Side-chain changes in a minibinder for a Coxiella burnetii protein

The target was a gamma carbonic anhydrase family protein from Coxiella burnetii.

Target sequence: MLCLRLKWANWFGRKFGINFGLQTIEQFQMLYAFEDREPKLLGDNYFIADSADVIGSVIIHNNVSILPHAVIRADNDVIEIGEGSNVQDGALLHTDPGIPMRVGKGVTIAHRAMLHGCTIGDHSSLP

Starting binder sequence: MRKLRIRVKTKSGDILMDKVSSDEEKVIEEAFEVVLATDENLIISFEFDDGSPLRALMLVRKKQ

The two are predicted to dock like this:
């Protein structure tokens, strides 16, 4: 998967930058589906770092930031990230079957935090 | 030789392209031509027929 991710990003940059132009494209962002679980972005205002991995049934509300090297892997249940929340560098969010994760609005998930199958109320900061 | 399936969809789910090909570079180029021909934000899905449960999704945001 890493080789595929790097291949697509580099290939797209060369083709659009050299031969086709990029006048109509503002941004492209790589995400990953796992089986029938696909990420869903509920708005157009977001930031997802190139080095972050967003995998599976992740619901990302508007104004969410996912910073470098964060891993959000919803391959067993849903991970929902509420509006205005940020997932800081190197944080790891994961679920088990039957145990969804719900992150409320305006939440800060601090650098290298490791969260597993939990609910986090609005305007919280962890850790 | 493995085959690549590429789907190009609007954010609302309208399918603009759904093609399977062993000629990966050609089908990727065809997908980008569809991207350039539309004014809407798009989702491009990439899937190989190698049994992997993972699919790559590229979100394309158009300039206004």
């Amino acid at each position: 998967m890493l080789c595929l991710r790097l291949k697509w990003a580099n290939w797209f940059g060369r083709k659009f930058g050299i031969n086709f132009g990029l006048q109509t494209i503002e941004q492209f962002q790589m995400l990953y589906a796992f089986e029938d679980r696909e990420p869903k972005l509920l708005g157009d205002n977001y930031f997802i770092a190139d080095s972050a991995d967003v995998i599976g049934s992740v619901i990302i509300h508007n104004n969410v930031s996912i910073l470098p090297h964060a891993v959000i892997r919803a391959d067993n249940d849903v991970i929902e990230i509420g509006e205005g929340s940020n997932v800081q560098d190197g944080a790891l969010l994961h679920t088990d079957p039957g145990i969804p994760m719900r992150v409320g609005k305006g939440v800060t998930i601090a650098h290298r935090a490791m969260l597993h199958g939990c609910t986090i109320g609005d305007h919280s900061s962890l850790p | 030789m493995r085959k690549l399936r590429i789907r190009v969809k609007t954010k609302s789910g309208d399918i603009l392209m759904d093609k399977v090909s062993s000629d990966e570079e050609k089908v990727i180029e065809e997908a980008f031509e569809v991207v350039l021909a539309t004014d809407e934000n798009l989702i491009i899905s990439f899937e190989f027929d190698d049994g992997s449960p993972l699919r790559a999704l590229m979100l394309v945001r158009k300039k206004q």

All structures and binding effects described here came from computation, and none was tested by experiment.

The first variant of the starting design was Ile28Met + Met58Ile. Ile28, in the binder's helix, rested against target Trp8 and Trp11, while Met58, in its fourth strand, touched target Phe12, Phe28 and Met30. The variant ranked lower than its parent. Both new side chains kept those partners, and Met28 also reached target Phe12. A branched isoleucine may have fitted position 58 less well than flexible methionine, but the two changes could not be judged separately.

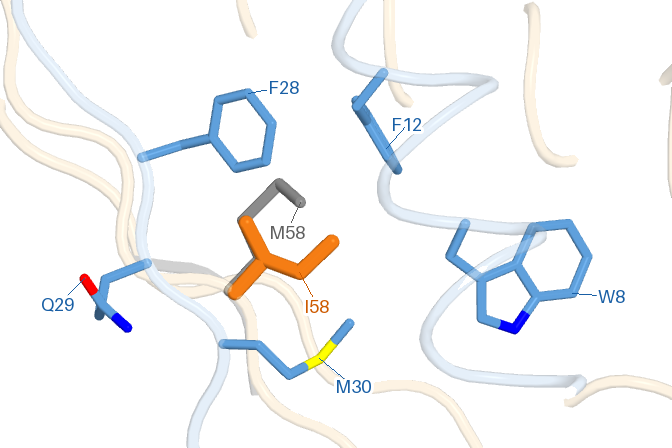
Met58Ile beside target Phe12, Phe28 and Met30, with the old side chain gray, the new one orange and target residues blue. Here and below, any dashes link polar atoms that lie close in one sampled model; some don't hold up in repeat predictions, and the text doesn't count them.

Ala56Asn enlarged a fourth-strand residue that lay against target Tyr32. By the model, this variant was far less likely to bind. It had no reliable placement on the target, so its contacts could not be read. A larger, polar side chain may have been hard to accommodate in this parent.

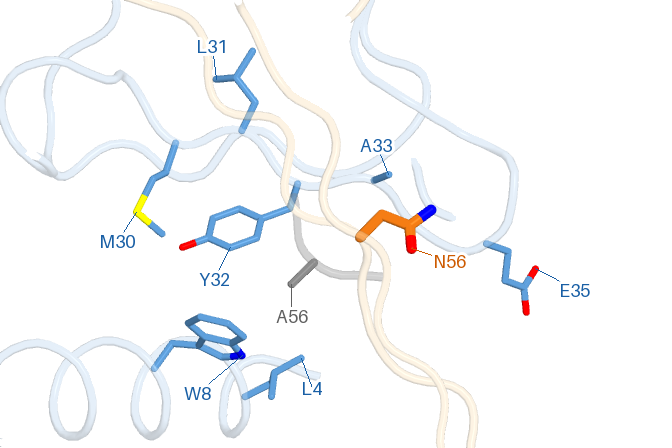
Ala56Asn with target Trp8, Met30 and Tyr32.

Phe32Tyr + Met58Tyr altered two hydrophobic contacts. The binder's helical Phe32 touched target Trp11, Phe12 and Phe16, and Met58 touched target Phe12, Phe28 and Met30. Computed binding fell sharply. Tyr32 left Trp11 and Phe12 to lie against target Phe16, Asn19 and Phe20, while Tyr58 hydrogen-bonded to the target backbone at Ala9 and Gly13. The added bulk and hydroxyl groups may have disturbed the fit between the helices, despite the new bonds.

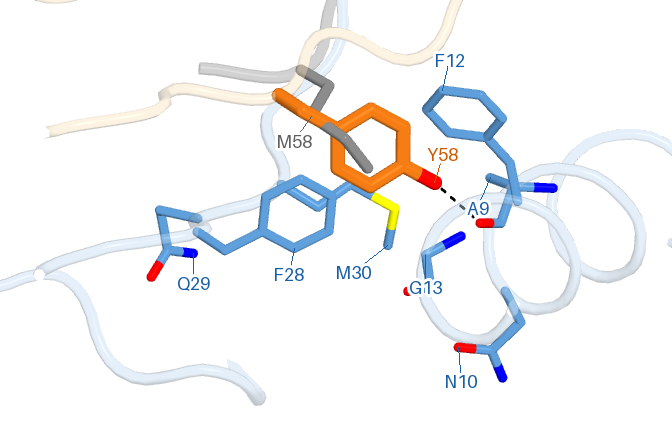
Met58Tyr with target Ala9, Phe12, Gly13, Phe28 and Met30.

Val60Asn + Lys62Arg replaced two fourth-strand residues that both leaned on target Ile25. The variant ranked far lower. Asn60 lay against target Phe28 instead, Arg62 only grazed target Glu26, and binder Arg61 lost its backbone hydrogen bond to Glu26. Giving up the nonpolar contacts with Ile25 probably loosened this end of the strand.

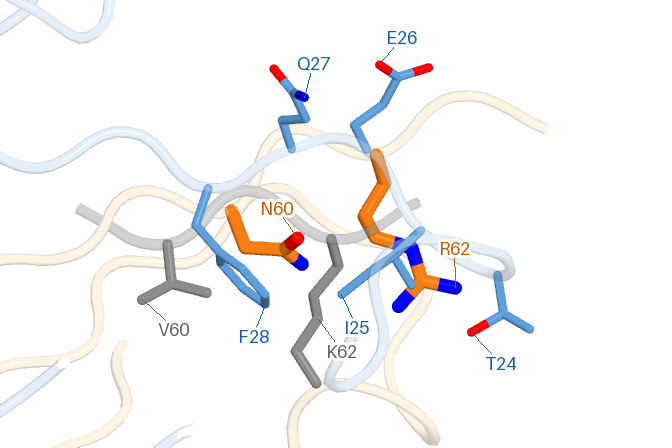
Val60Asn + Lys62Arg with target Ile25, Glu26 and Phe28.

Arg61His changed a well-connected residue in the same strand. Arg61 paired through its backbone with target Glu26 and Gln27, formed a salt bridge with Glu26, touched Tyr46, and hydrogen-bonded to Gln27 and the backbone of Asp44. Computed binding went down. His61 kept the backbone pairing and made hydrogen bonds to target Gln29 and Tyr46, but lost the salt bridge and the bond to Asp44. Arginine's reach and positive charge appeared to suit this acidic site better.

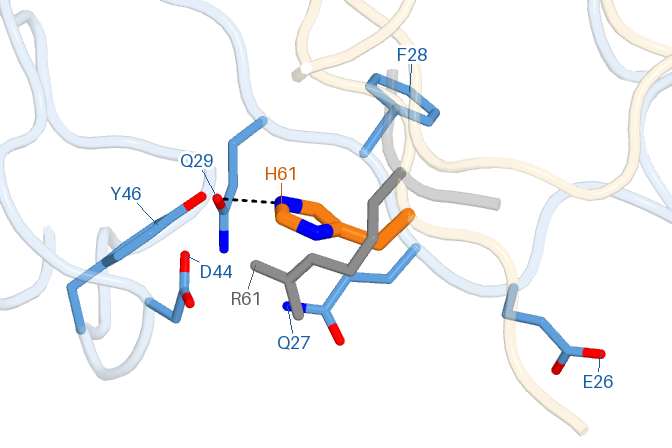
Arg61His with target Glu26, Gln27, Gln29, Asp44 and Tyr46.

Leu54Met + Arg61Leu combined another replacement of Arg61 with a change at the start of the fourth strand, where Leu54 touched target Met1 and Phe34. The model judged the variant less likely to bind. Met54 shifted to target Leu4 and Tyr32. Leu61 still touched target Gln27 and Tyr46, but its only remaining hydrogen bonding was through the backbone to Gln27. Losing arginine's polar network was a plausible cost, although Met54 may also have contributed.

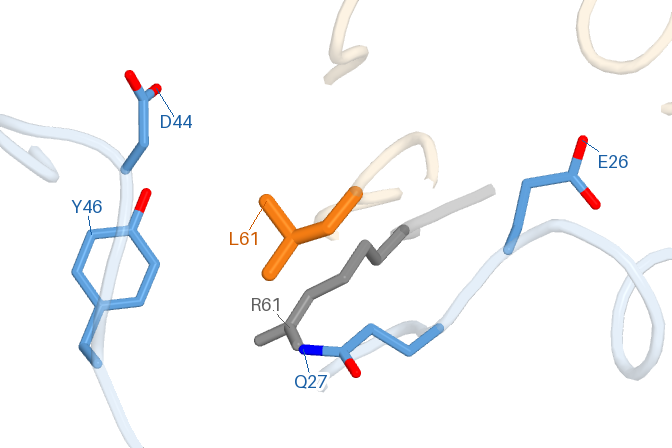
Arg61Leu with target Glu26, Gln27, Asp44 and Tyr46.

Glu33Val changed a residue of the binder's helix that had no consistent contact with the target. The variant ranked lower. Val33 made no lasting contact either, so the interface offered no explanation. Valine's weaker tendency to form a helix was one possible cause.

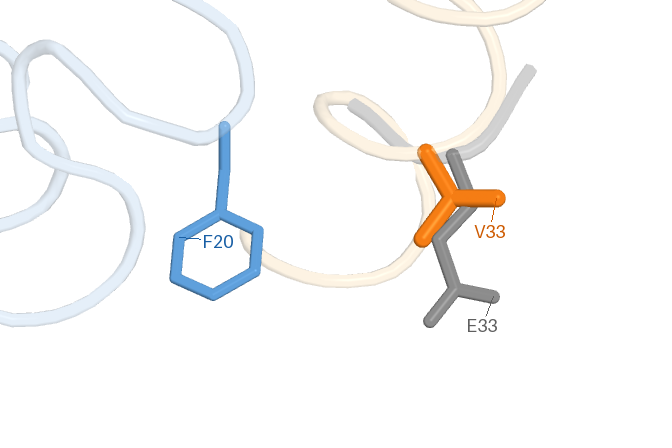
Glu33Val with target Phe20.

Phe46Ile removed an aromatic ring from the binder's third strand, where it met target Trp8 and Phe12. Computed binding declined. Ile46 reached only Trp8, and the salt bridge from binder Arg61 to target Glu26 also disappeared. The smaller side chain probably left the aromatic cluster less completely filled.

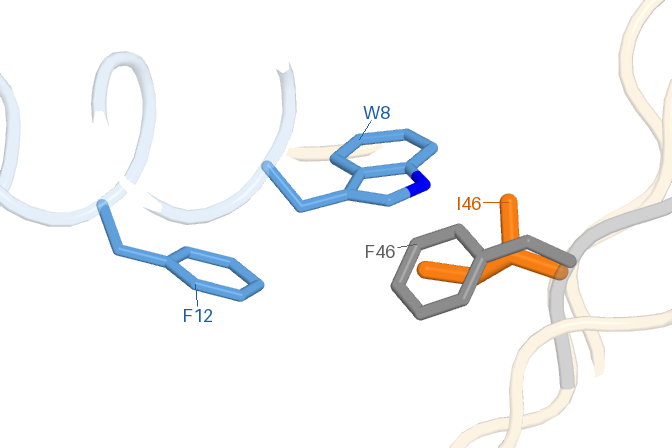
Phe46Ile with target Trp8 and Phe12.

Lys62Glu reversed the charge of a binder residue that rested on target Ile25. The variant was less likely to bind, by the model. Glu62 merely brushed target Gln27, and binder Arg61 again lost its backbone bond to target Glu26. Because the same loss had accompanied Arg62, charge alone seemed an incomplete explanation. Lysine's fit against Ile25 may have helped keep the strands paired.

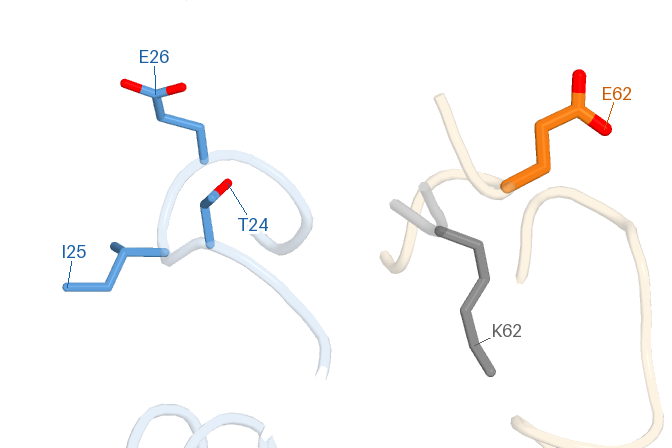
Lys62Glu with target Thr24, Ile25 and Glu26.

Glu29Trp placed a large ring in the binder's helix, where glutamate had touched target Trp11. This variant ranked below the parent. Trp29 lay against target Phe20 instead, suggesting that the ring did not fit the old site and that its new contact was a poor substitute.

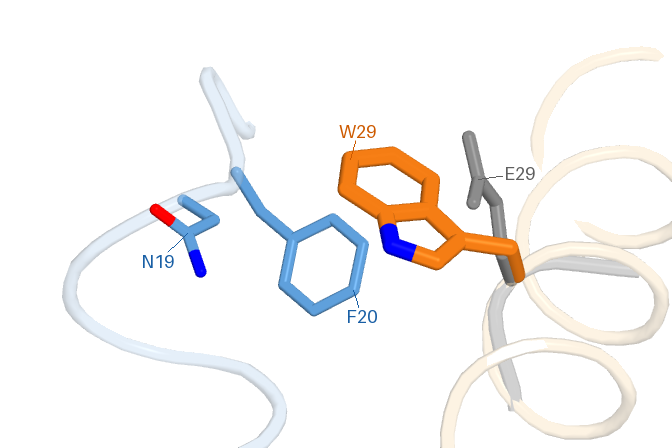
Glu29Trp with target Asn19 and Phe20, the old binder superimposed on the new pose.

Leu59His changed a fourth-strand residue that paired through its backbone with target Gln29 and touched target Leu31 and Leu41. Computed binding went up. His59 retained the backbone bond and the Leu31 contact but no longer touched Leu41, so the contacts did not explain the gain. A partly polar ring may have suited the edge of this hydrophobic patch. The variant became the parent.

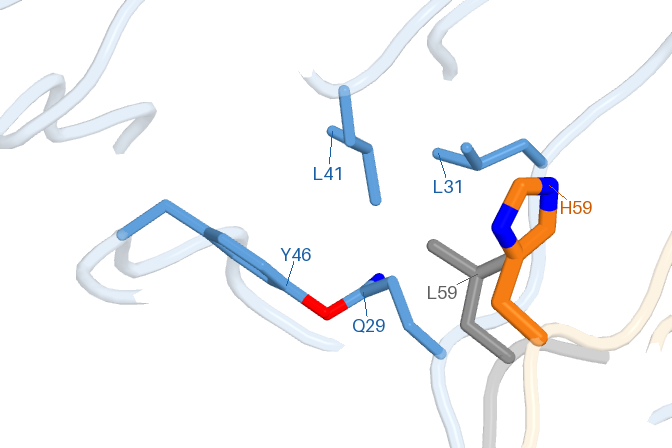
Leu59His with target Gln29, Leu31 and Leu41.

Glu29Asp + Leu57Gln was made on that new parent. Binder Glu29 touched target Trp11, while Leu57, in the fourth strand, bonded to the backbone of target Leu31 and lay against Ala33 and Glu38. The variant ranked lower. Asp29 traded Trp11 for a salt bridge with target Lys15, and Gln57 kept only the backbone bond. The new ion pair apparently did not repay the lost packing.

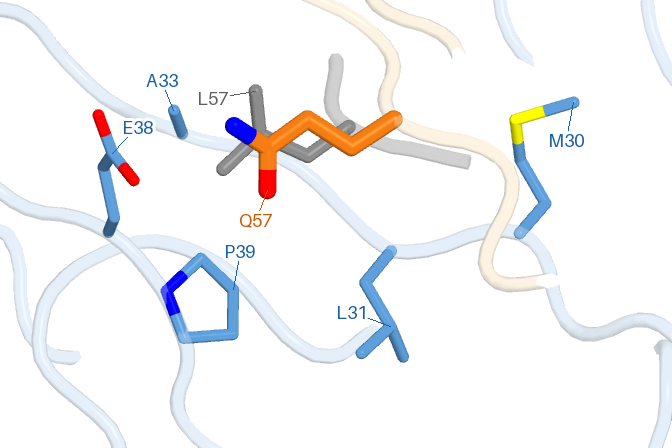
Leu57Gln with target Leu31, Ala33 and Glu38.

Val35Ile + Arg55Asp altered the binder's helix and fourth strand. Val35 just reached target Ile25. Arg55 paired with and rested on target Ala33, hydrogen-bonded to the backbone of Glu35 and formed a salt bridge with Glu38. Predicted binding weakened. The binder shifted on the target, Ile35 met target Phe16, and Asp55 kept only the backbone bond to Ala33. A negative charge near two target glutamates was a likely liability, though it was not tested alone.

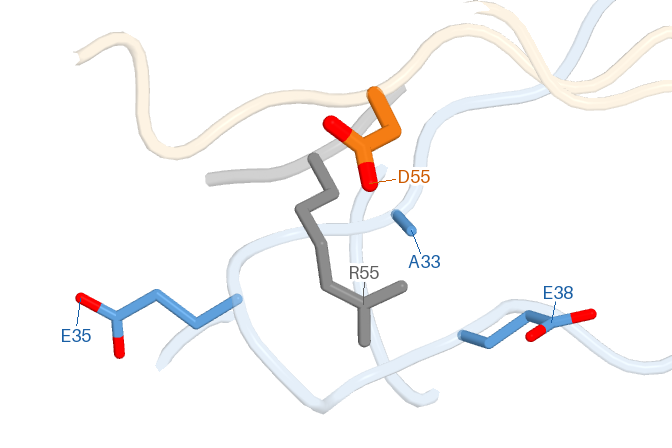
Arg55Asp with target Ala33, Glu35 and Glu38.

Ile28Met + Ala56Asn brought together two changes tried earlier, now alongside His59. In this parent, Ile28 touched target Trp8 and Ala56 touched target Tyr32. The variant was more likely to bind, by the model. Met28 spread across target Trp8, Trp11 and Phe12, while Asn56 lay against target Arg5 and Trp8 and hydrogen-bonded to Trp8. Together they may have gripped the target's helix more fully. Neither could take sole credit, and the earlier result with Ala56Asn showed that its effect depended on the rest of the binder. Both changes were carried into the new parent.

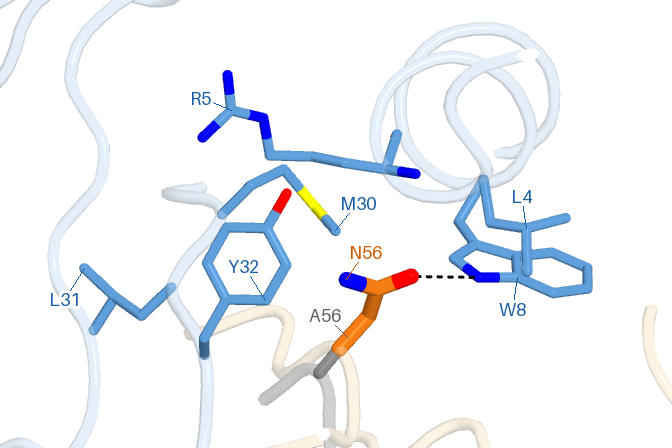
Ala56Asn with target Arg5, Trp8 and Tyr32.

Glu24Ile replaced a residue in the binder's helix that formed a salt bridge with target Lys7. Computed binding dropped steeply. Ile24 found no regular partner, and the binder also lost contacts from Val35 to target Phe16 and from Asn56 to target Arg5. The ion pair had probably helped hold the helix in position.

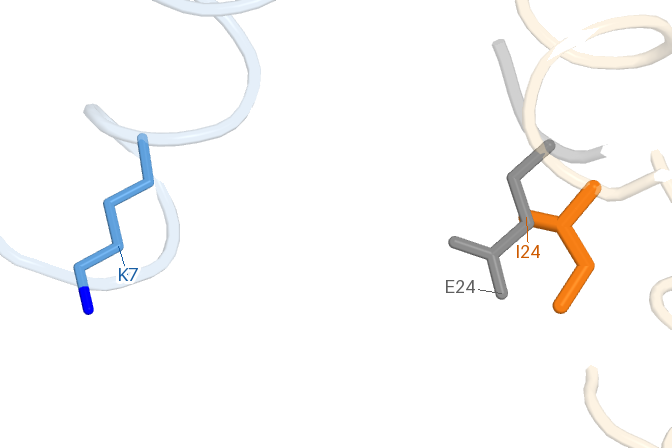
Glu24Ile with target Lys7.

Phe48Tyr + Arg61Val changed two strands of the binder. Phe48, in the third, touched target Leu4 and Trp8, while Arg61 held its network with target Glu26, Gln27 and Asp44. The variant ranked far below the parent. Tyr48 lost Trp8, as did the hydrogen bond from binder Asn56. Val61 kept the backbone pairing and still touched Gln27, but lacked arginine's other polar bonds. Either site could have accounted for much of the decline.

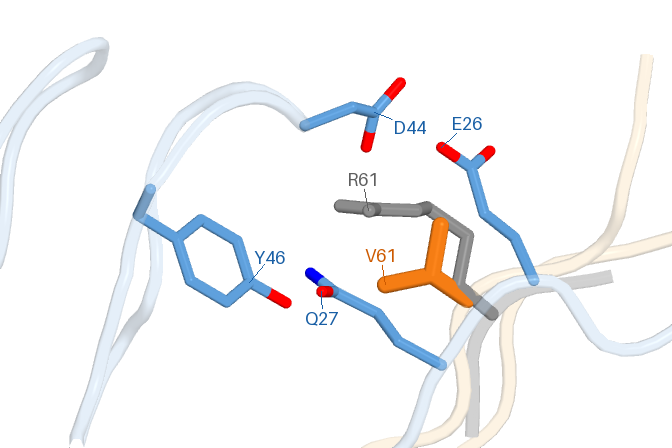
Arg61Val with target Glu26, Gln27 and Asp44.

His59Leu restored the binder's original residue. In this parent, His59 bonded to the backbone of target Gln29 and touched Leu31 and Leu41. The model found the variant far less likely to bind and gave it no dependable pose. Histidine had thus outranked leucine in two backgrounds. Both variants that combined Asn56 with Leu59 had lacked a reliable pose, suggesting that Asn56 depended on His59.

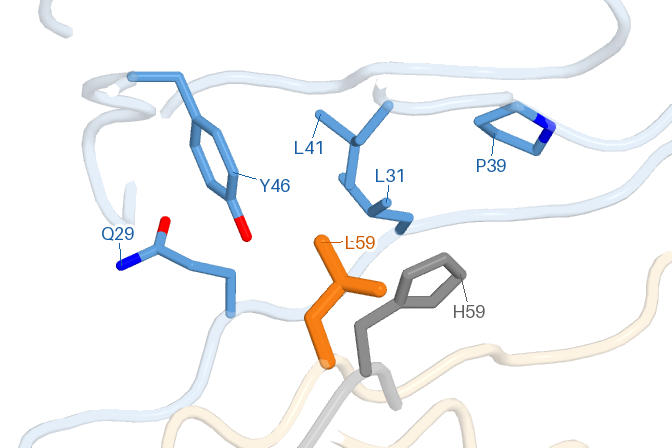
His59Leu with target Gln29, Leu31 and Leu41.

Leu57Thr shortened a binder side chain that now touched target Leu31, Tyr32, Ala33 and Glu38, while its backbone paired with Leu31. Computed binding went down greatly, and the binder's position became uncertain. As with glutamine earlier, a more polar residue may have been unable to replace leucine's hydrophobic packing.

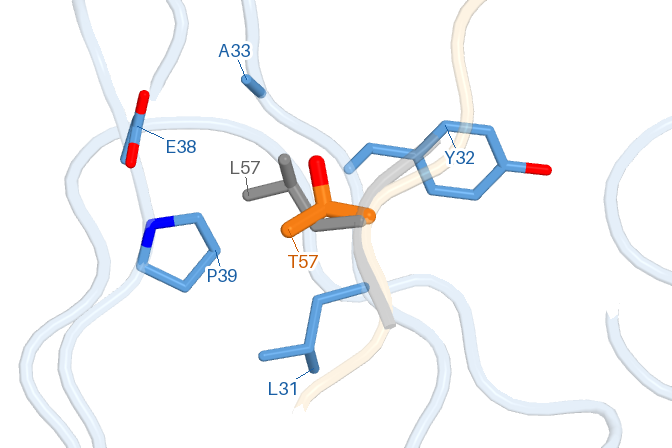
Leu57Thr with target Leu31, Tyr32, Ala33 and Glu38, the variant superimposed on the parent's pose.

Leu57Thr + Arg61Val replaced both the leucine lying across target Leu31 to Ala33 and the arginine bonded to target Glu26, Gln27 and Asp44. This variant ranked far lower, and no trustworthy pose emerged. Leu57Thr alone had done the same, so the result revealed little about Val61.

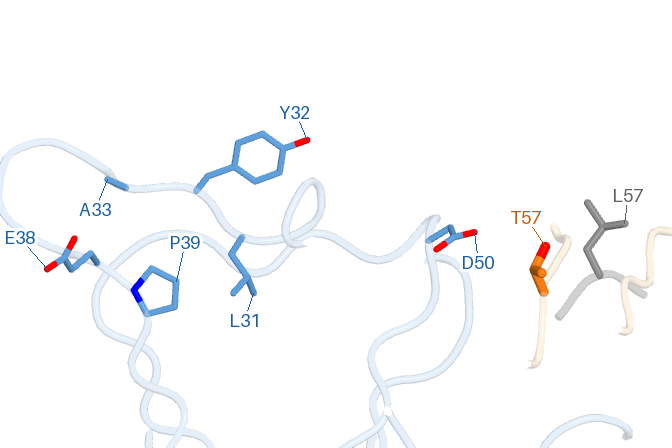
Leu57Thr with target Leu31, Tyr32, Ala33 and Glu38.

The best design overall was Ile28Met + Ala56Asn + Leu59His. It ranked far above the starting design, and its interface was predicted with confidence.

Final binder sequence: MRKLRIRVKTKSGDILMDKVSSDEEKVMEEAFEVVLATDENLIISFEFDDGSPLRNLMHVRKKQ

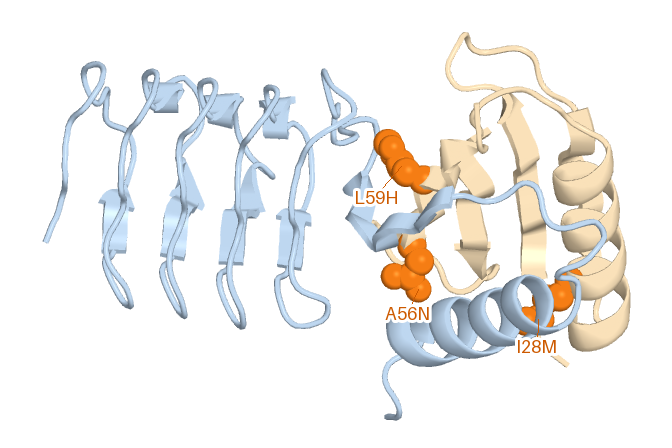
The final complex, with the target pale blue, the binder pale orange and the side chains that differ from the start shown as orange spheres.

For this target, the predictions favored a binder strand paired with the backbone from target Thr24 to Glu35. Along it, they favored Arg55 and Arg61 facing target Glu38 and Glu26, hydrophobic Leu57 against target Leu31 and Ala33, histidine at 59, and Val60 and Lys62 against target Ile25. The target's aromatic Trp8, Trp11, Phe12 and Phe16 were best covered by the binder's Met28, Phe32, Phe46, Phe48 and Met58, with Glu24 and Glu29 meeting target Lys7 and Lys15 at the rim. Asn56, bonded to target Trp8, was favored only in company with Met28 and His59.

The predictions disfavored losing the salt bridge at binder position 24, replacing Arg61, putting polar residues at 57, shrinking Phe46 or enlarging Glu29 to tryptophan. Changes at 33 and 62 also ranked lower, as did paired changes that put tyrosine in the aromatic cluster or an acidic residue at 55.